Q: The target is propanediol utilization kinase from Streptococcus: MSRSHWYSCPGSCGELFQGVKDGQEFLLTYGINRKSYARLVREEEETNCSPGEKVSKVLKQLAPLKDGWKLEKKSTLPIGKGMSSSTADMLAGLQALAVFQNRYLTAEELTTFCCQIEPTDSIAFADWTVINPLTGQILFQTDWKPEIYVYILEPRKTEWTVDLARMTESPSYPIQASQALLDYFKEACRSKNEVLLGQIATTSALLNNTRLPKPYLEDIITLVNQLGLLGVNVAHSGTVVGILMTKSQLPLISVIEANFSKGEIGKYYDQRYLSKICFEGVRRVKGG

The starting minibinder is: MSKREQEYRTTKAQLDFLAEKLEEVAGEILSDPDTTSDEMAEAMRQATNEALEYLNELRRKAA

Predicted structure:
């Protein structure tokens, strides 16, 4: 055998919501249809790209590679835009290595490994999971799987090109408003209320704008409210913005485009595309 | 202070006011056990719209 099976992890379009409760940061990261892939191959194999420093570091924490083997990674996720590229790469690599050595890691174990490298997100979980990004501690988890689509607003700019102002002030969340968001999320899950879910995301996005401003966010929220769409979410660290919608609202994308295509909003968010929100987590790729 | 830092501080002060407004709405909603999740969603939507209108008014006065 010269190759193991492929393992995949979805990327994201940022966080559904985020904040602070009882002194703990929290976030929920949802998956999209763009993914990172990893497998083990013989060292002699030509591969298209290296796994990168963070992936190599996290794999060493799990186990040494077997002599004569190396990790192959493939990803279409952009770097530095808040789309979970780094985390997805590490998660796919960890599970590929683990299974290659007759182990299986849970999403919680995978997330704990990633926390040793950098603050992480909850993309490893198939179910929506609210975590502390610094520790990986689970604060809340739901088996509710609403059918939601995201119209992704991906600017060409990365966090690296916009994060200088962040470094001159300590970011903070409004503490009491943030705590209420988690309680509202629990109610949205209990009642399976997608409209409430969208309002939670939009409120979180606006509150986060004091920490890491997203250009034109208020204009985007105004349009979303005028069209009756579910809401807007933002990346915790990065530049992407998501417009959340139901399946029946997808025809309204043409109205969004009419508003963006001739103006400064569309010039800034110059890559725009649709994804269904997915509930996969880290998984083996069938047939690969 | 850079222009970006001045915009950040102004935006933060305005959004702190928004957070207080949203916190008031949350307290009213959560104190009534008969409030439905649809009523919660509508109240949040209205609070967000009022806050955006307030931010727009502040920006018009500053221009």
């Amino acid at each position: 055998m010269s190759r193991s099976h492929w393992y995949s992890c979805p990327g994201s379009c940022g966080e559904l919501f985020q904040g602070v409760k009882d002194g703990q940061e929290f976030l929920l990261t949802y998956g999209i249809n763009r993914k990172s892939y990893a497998r083990l191959v013989r060292e002699e194999e030509e591969t298209n790209c290296s796994p990168g420093e963070k992936v190599s570091k996290v794999l060493k924490q799990l186990a040494p590679l077997k002599d004569g083997w190396k990790l192959e990674k493939k990803s279409t996720l952009p770097i530095g835009k808040g789309m979970s590229s780094s985390t997805a790469d590490m998660l796919a690599g960890l599970q590929a290595l683990a299974v290659f050595q007759n182990r299986y890691l849970t999403a919680e174990e995978l997330t704990t490994f990633c926390c040793q490298i950098e603050p992480t997100d909850s993309i490893a979980f198939a179910d929506w999971t609210v975590i502390n990004p610094l520790t990986g501690q689970i604060l809340f988890q739901t088996d509710w799987k609403p059918e939601i689509y995201v119209y992704i607003l991906e600017p060409r700019k990365t966090e690296w090109t916009v994060d200088l102002a962040r470094m001159t002030e300590s970011p903070s969340y409004p503490i009491q408003a943030s705590q209420a968001l988690l309680d509202y999320f629990k109610e949205a899950c209990r009642s399976k209320n997608e409209v409430l879910l969208g309002q939670i995301a939009t409120t979180s996005a606006l509150l986060n704008n004091t920490r890491l401003p997203k250009p034109y966010l208020e204009d985007i929220i105004t349009l979303v409210n005028q069209l009756g769409l579910l809401g807007v979410n933002v990346a915790h660290s990065g530049t992407v913005v998501g417009i959340l919608m139901t399946k029946s609202q997808l025809p309204l994308i043409s109205v969004i485009e009419a508003n963006f295509s001739k103006g400064e909003i569309g010039k800034y968010y110059d890559q725009r595309y649709l994804s269904k929100i997915c509930f996969e987590g880290v998984r083996r790729v069938k047939g690969g | 202070m850079s222009k970006r830092e001045q915009e950040y501080r102004t935006t933060k002060a305005q959004l702190d006011f928004l957070a207080e407004k949203l916190e008031e709405v949350a307290g009213e909603i959560l104190s009534d056990p008969d409030t439905t999740s649809d009523e919660m969603a509508e109240a949040m939507r209205q609070a967000t719209n009022e806050a955006l209108e307030y931010l727009n008014e502040l920006r018009r006065k500053a221009a």

A: All structures and effects described here come from computational prediction rather than measurement.

Q: The first step changes the binder by L15→V, L18→K, A26→M and A41→H. On the target, L15 rests against L206, N209 and T210, L18 against L206, and A41 against V195 and L196, while A26 grazes A180 and Y184. What happens?

A: Predicted affinity is much lower, and no reliable pose emerges. Putting a charge or a polar ring against hydrophobic side chains may be costly, but the four changes cannot be separated. The starting design remains the parent.

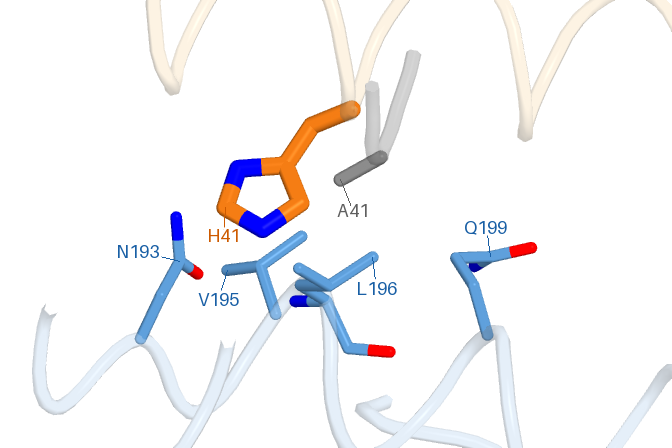
Binder A41→H, overlaid on the parent's pose, near target V195 and L196, with the old side chain gray, the new one orange and target residues blue. Here and below, any dashes link polar atoms that lie close in one sampled model; the text counts only contacts that most of the models share.

Q: What about A19→D, E23→Y and T48→I? A19 brushes target P174 and A177, E23 contacts Q176 and hydrogen-bonds to the A177 backbone, and T48 skims T202, T203, L206 and I221.

A: Predicted affinity falls far below the parent's. The binder has no dependable placement, so contacts cannot explain why.

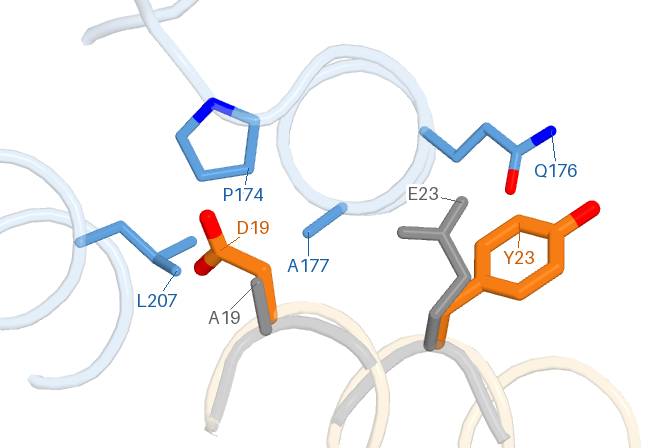
Binder E23→Y and A19→D, overlaid on the parent's pose, near target P174, Q176 and A177.

Q: And A19→Y, L22→V, E23→L and L55→I? Positions 19 and 23 start as before, while L22 lies against target T203 and L207, and L55 against E218.

A: This gives lower predicted affinity. Y19 hydrogen-bonds to target Q176 and packs against A177, but V22 reaches only A177, and L23 and I55 make just glancing contact. The lost packing may outweigh the new bond.

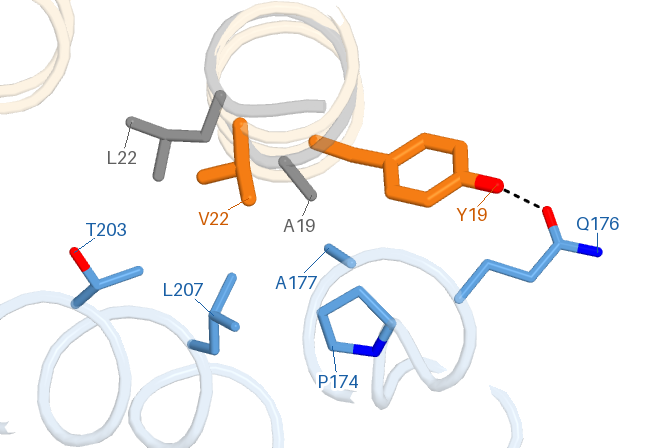
Binder A19→Y and L22→V beside target Q176, A177, T203 and L207.

Q: Next come I29→F, A41→H and N49→Y. I29 leans on target Y184, A41 on V195 and L196, and N49 hydrogen-bonds to N225.

A: Predicted affinity is far lower, with no trustworthy pose. Both variants carrying H41 fare this way, suggesting that histidine fits that hydrophobic spot poorly, though it never appears alone.

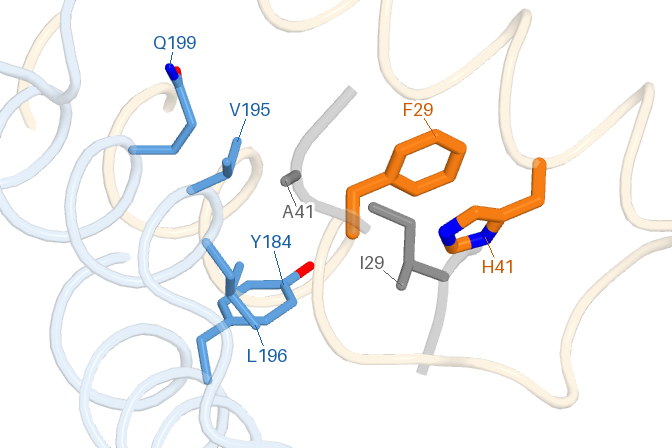
Binder A41→H and I29→F, overlaid on the parent's pose, near target Y184, V195 and L196.

Q: How do R4→N, Y8→W, L15→K and E23→V fare? R4 has no lasting contact, Y8 grazes target S170 and T210, L15 meets L206, N209 and T210, and E23 meets Q176 and A177.

A: Predicted affinity is about unchanged, and the parent stays. K15 contacts target S172 and hydrogen-bonds to the T210 backbone, V23 rests on Q176 and A177, and N4 and W8 find no steady partner. Position 15 apparently tolerates a long polar side chain.

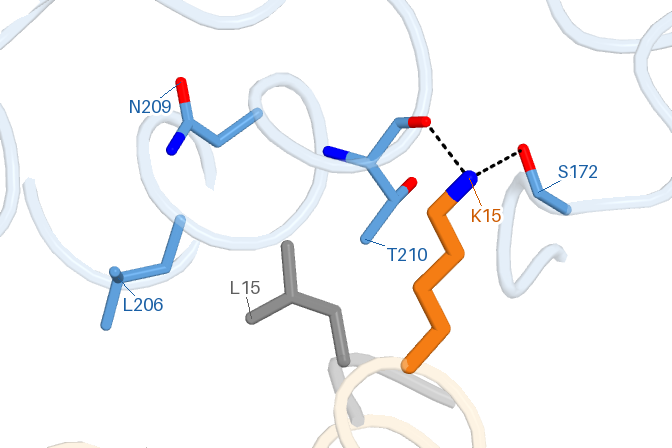
Binder L15→K beside target S172, L206, N209 and T210.

Q: What of L18→M, A26→F, R45→S and L52→G? L18 touches target L206, R45 touches Q199 and L52 touches E218, while A26 hardly reaches A180 and Y184.

A: The result is much lower predicted affinity and no credible pose. Glycine may weaken the binder's third helix, and phenylalanine may crowd position 26.

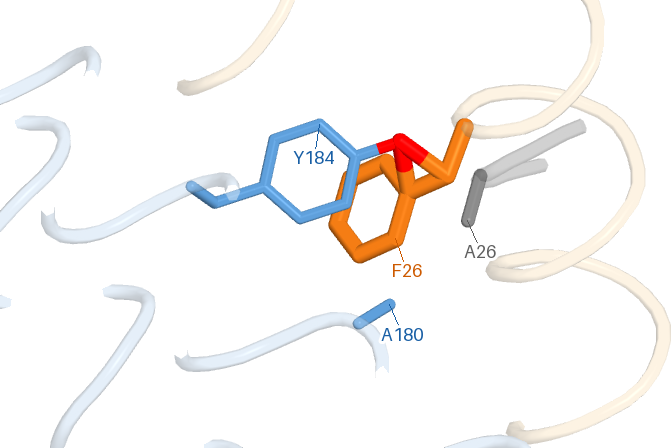
Binder A26→F beside target A180 and Y184.

Q: Now take Q6→E, A26→L, T48→I and L55→Y. Q6 has no steady partner, A26 only brushes target A180 and Y184, T48 skims the patch around T202 and L206, and L55 contacts E218.

A: Predicted affinity is higher, and this becomes the parent. L26 packs against target A177 and Y184, with a backbone hydrogen bond to the latter. I48 presses on T202 and L206, Y55 keeps E218, and E6 stays free. Firmer hydrophobic packing at 26 and 48 probably helps, though neither change is isolated.

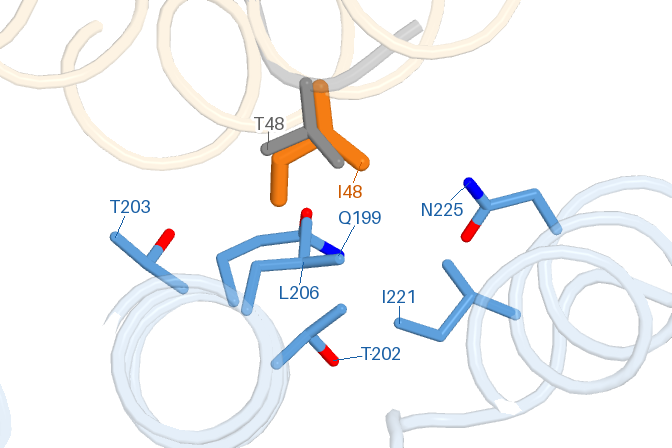
Binder T48→I among target T202, T203, L206 and I221.

Q: What follows from R4→S, E5→N, A19→D and A41→V? R4 and E5 have no stable contacts, A19 now rests on target P174, and A41 on V195 and L196.

A: The pose shifts and predicted affinity is higher, so all four carry forward. D19 hydrogen-bonds to the backbone of target I175, Q176 and A177, V41 keeps alanine's partners, and S4 and N5 remain free. Aspartate suits the exposed backbone amides where a helix begins, which may help here, although it also appeared in the much poorer second step.

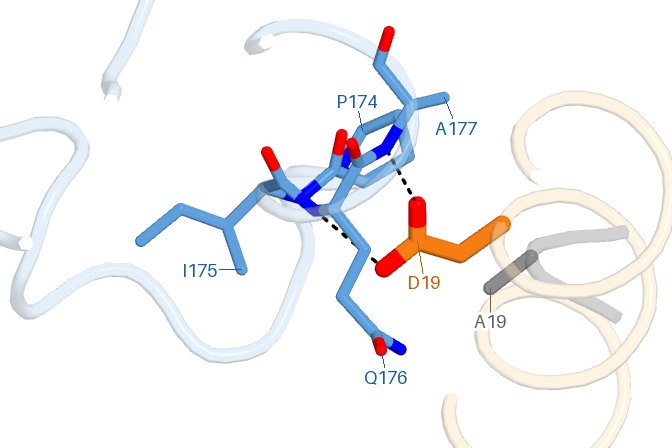
Binder A19→D beside target P174, I175, Q176 and A177, with the old binder overlaid on the new pose.

Q: Then L15→S, V41→A and M44→A? L15 now touches target S172 and T210, V41 touches V195 and L196, and M44 spans Y184, Q199, I200 and T203.

A: Predicted affinity is lower, in a shifted pose. S15 hydrogen-bonds to the backbone of target S172 and A41 keeps valine's partners, but A44 retains only Q199. Alanine probably leaves empty the hollow that methionine filled.

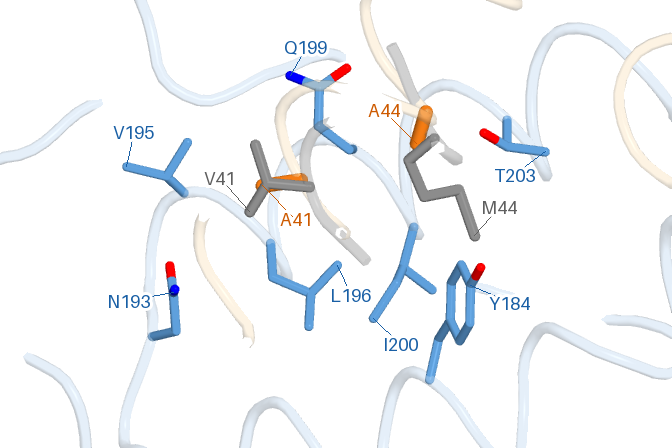
Binder M44→A and V41→A near target Y184, V195, L196, Q199 and I200.

Q: Consider Y8→H, D19→E, L22→M and M44→K. Y8 has no regular contact, D19 bonds to the target backbone from I175 to A177, L22 now grazes A177 and L207, and M44 sits between Y184 and I200.

A: Much lower affinity is predicted, and the pose is unresolved. Lysine would bring a charge into a largely hydrophobic hollow, and glutamate may be too long to reproduce aspartate's bonds.

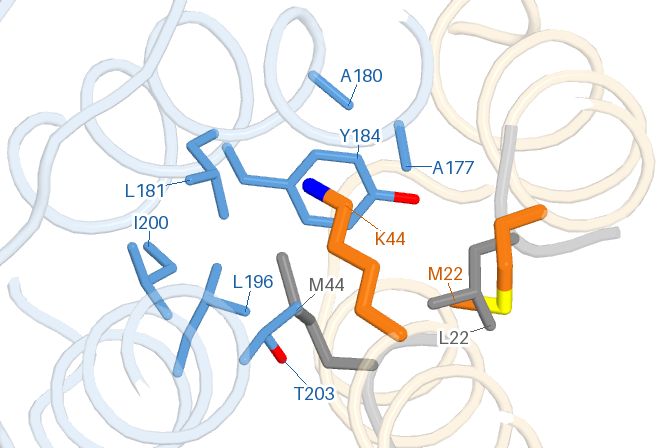
Binder M44→K and L22→M, overlaid on the parent's pose, near target A177, Y184, I200 and T203.

Q: What do L15→N, L18→S and L30→Y do? L15 contacts target S172 and T210, L18 skims T210, and L30 covers A180, D183 and Y184.

A: They leave predicted affinity far lower. N15 and S18 hold no steady contact, and Y30 keeps only target A180. The pose moves and binder D19 loses its bonds to Q176 and A177, so the damage seems to spread beyond the changed sites.

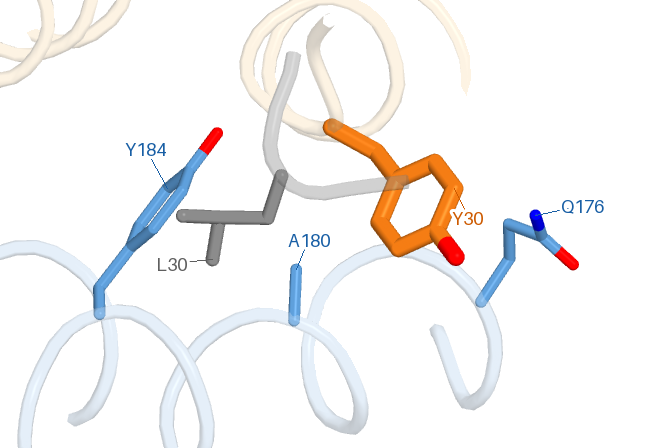
Binder L30→Y near target Q176, A180 and Y184, with the old binder overlaid on the new pose.

Q: And L26→F, L30→M, I48→T and A51→L? L26 meets target A180 and Y184, L30 those two and D183, I48 meets Q199, T202, T203 and L206, and A51 meets L206.

A: Here predicted affinity is much lower. F26 adds target T203 and L51 keeps L206, but M30 loses A180 and T48 holds only L206. Binder Y55 also loses its hold on N209 and T210. Thinner packing along the third helix is a plausible cause.

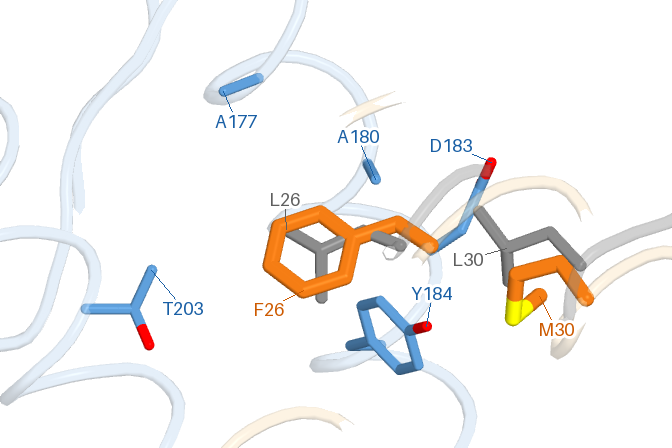
Binder L26→F and L30→M beside target A180, D183, Y184 and T203.

Q: How about Y8→M, L22→F, L26→F and M40→F? Y8 is free, L22 brushes target A177 and L207, L26 meets A180 and Y184, and M40 lies on Y184, E187 and L196.

A: Predicted affinity ends up far lower. F22 packs against target A177, T203 and L207, F26 adds A177, F40 keeps methionine's partners, and M8 stays free. These contacts do not explain the drop, though three rigid rings may strain the fit.

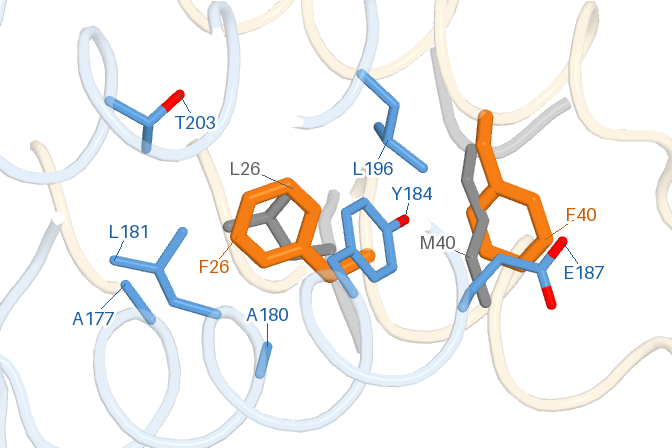
Binder M40→F and L26→F beside target A180, Y184, E187 and L196.

Q: Next are L15→Q, E23→Y and I29→P. L15 touches target S172 and T210, E23 touches Q176, and I29 barely reaches Y184.

A: Higher predicted affinity makes this the parent. Q15 hydrogen-bonds to the target's T210 backbone, Y23 lies against A177 and Q179, and P29 still just grazes Y184. Glutamine, like lysine, may reach a bond that serine and asparagine miss. Notably, all three changes from the much poorer second step are now in the parent, so their effect apparently depends on the surrounding sequence.

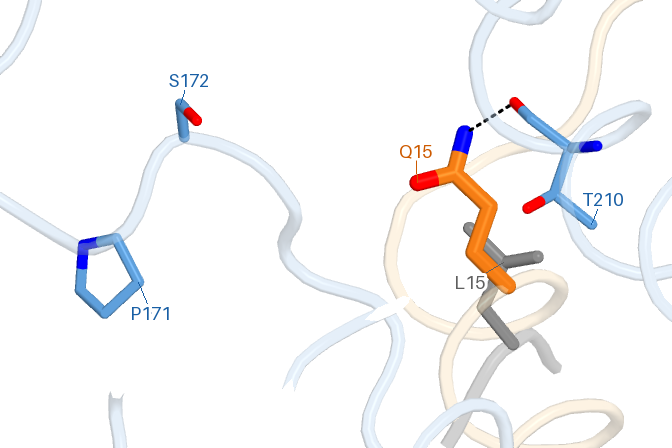
Binder L15→Q beside target P171, S172 and T210.

Q: What about L30→I, L52→V, Y55→A and R59→G? L30 covers target A180, D183 and Y184, L52 contacts L206, E218 and I221, and R59 skims E218 and D219. Y55 touches L206, N209, T210 and E218, hydrogen-bonding to the backbone of L206 and T210.

A: Predicted affinity comes out lower, and the pose shifts. I30 keeps leucine's partners, but V52 holds only target L206, A55 only E218, and G59 nothing. Losing tyrosine's combination of ring packing and hydrogen bonds probably contributes.

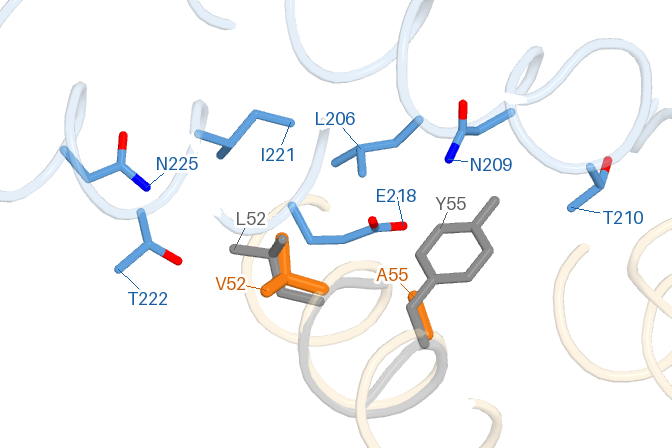
Binder Y55→A and L52→V near target L206, N209, T210, E218 and I221.

Q: And L18→F, M44→P, Y55→K and R59→K? L18 grazes target L206 and T210, M44 contacts Y184, L196, Q199, I200 and T203, and Y55 and R59 start as in the previous step.

A: Predicted affinity is much lower. F18 gains target P174 and L207, and K55 forms a salt bridge with E218, but tyrosine's backbone bonds are gone and K59 is free. P44 loses I200 and T203, and proline probably distorts the helix too.

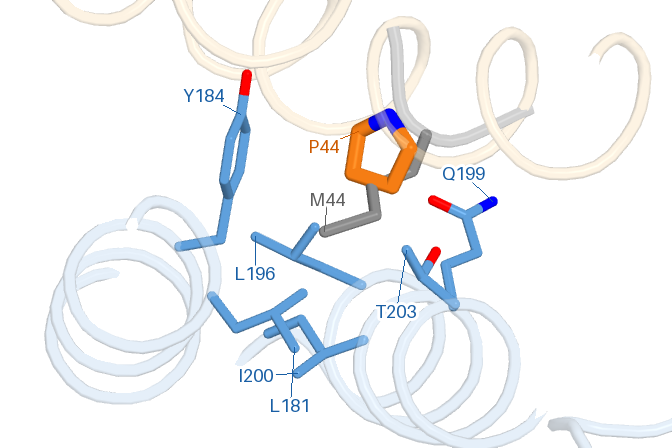
Binder M44→P among target Y184, L196, Q199, I200 and T203.

Q: Which design is best overall?

A: The parent formed by L15→Q, E23→Y and I29→P, with far higher predicted affinity than the start and a confidently modelled interface: MSKSNEEYRTTKAQQDFLDEKLYEVLGEPLSDPDTTSDEMVEAMRQAINEALEYYNELRRKAA

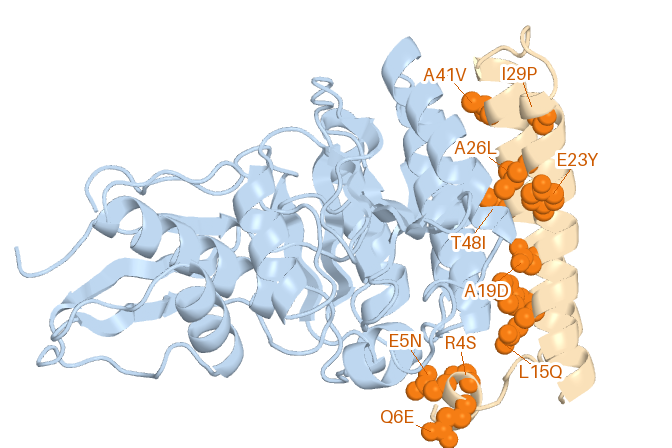
The whole final complex, with the target pale blue, the binder pale orange and side chains that differ from the start as orange spheres.

Q: What does this target want from a binder?

A: The predictions favor an aliphatic core on two helices, although grouped changes make each position's role an inference. Binder L26 and L30 cover target A180 and Y184, with L22 against L207. M40 and M44 meet Y184, with M44 reaching I200 and T203. A small residue such as V41 fits against L196, and I48, A51 and L52 gather around L206.

At the edges, they favor polar groups that reach the target backbone: binder D19 at Q176 and A177, Q15 at T210, and Y55 at L206 and T210. Binder S37 adds hydrogen bonds to target E187 and S191, and Y23 covers A177 and Q179.

They disfavor phenylalanine at binder position 26, histidine at 41, and alanine, lysine or proline at 44. Replacing Y55 or the leucines at 18, 22, 30 and 52 likewise accompanies lower predicted affinity, even when the variant gains new contacts.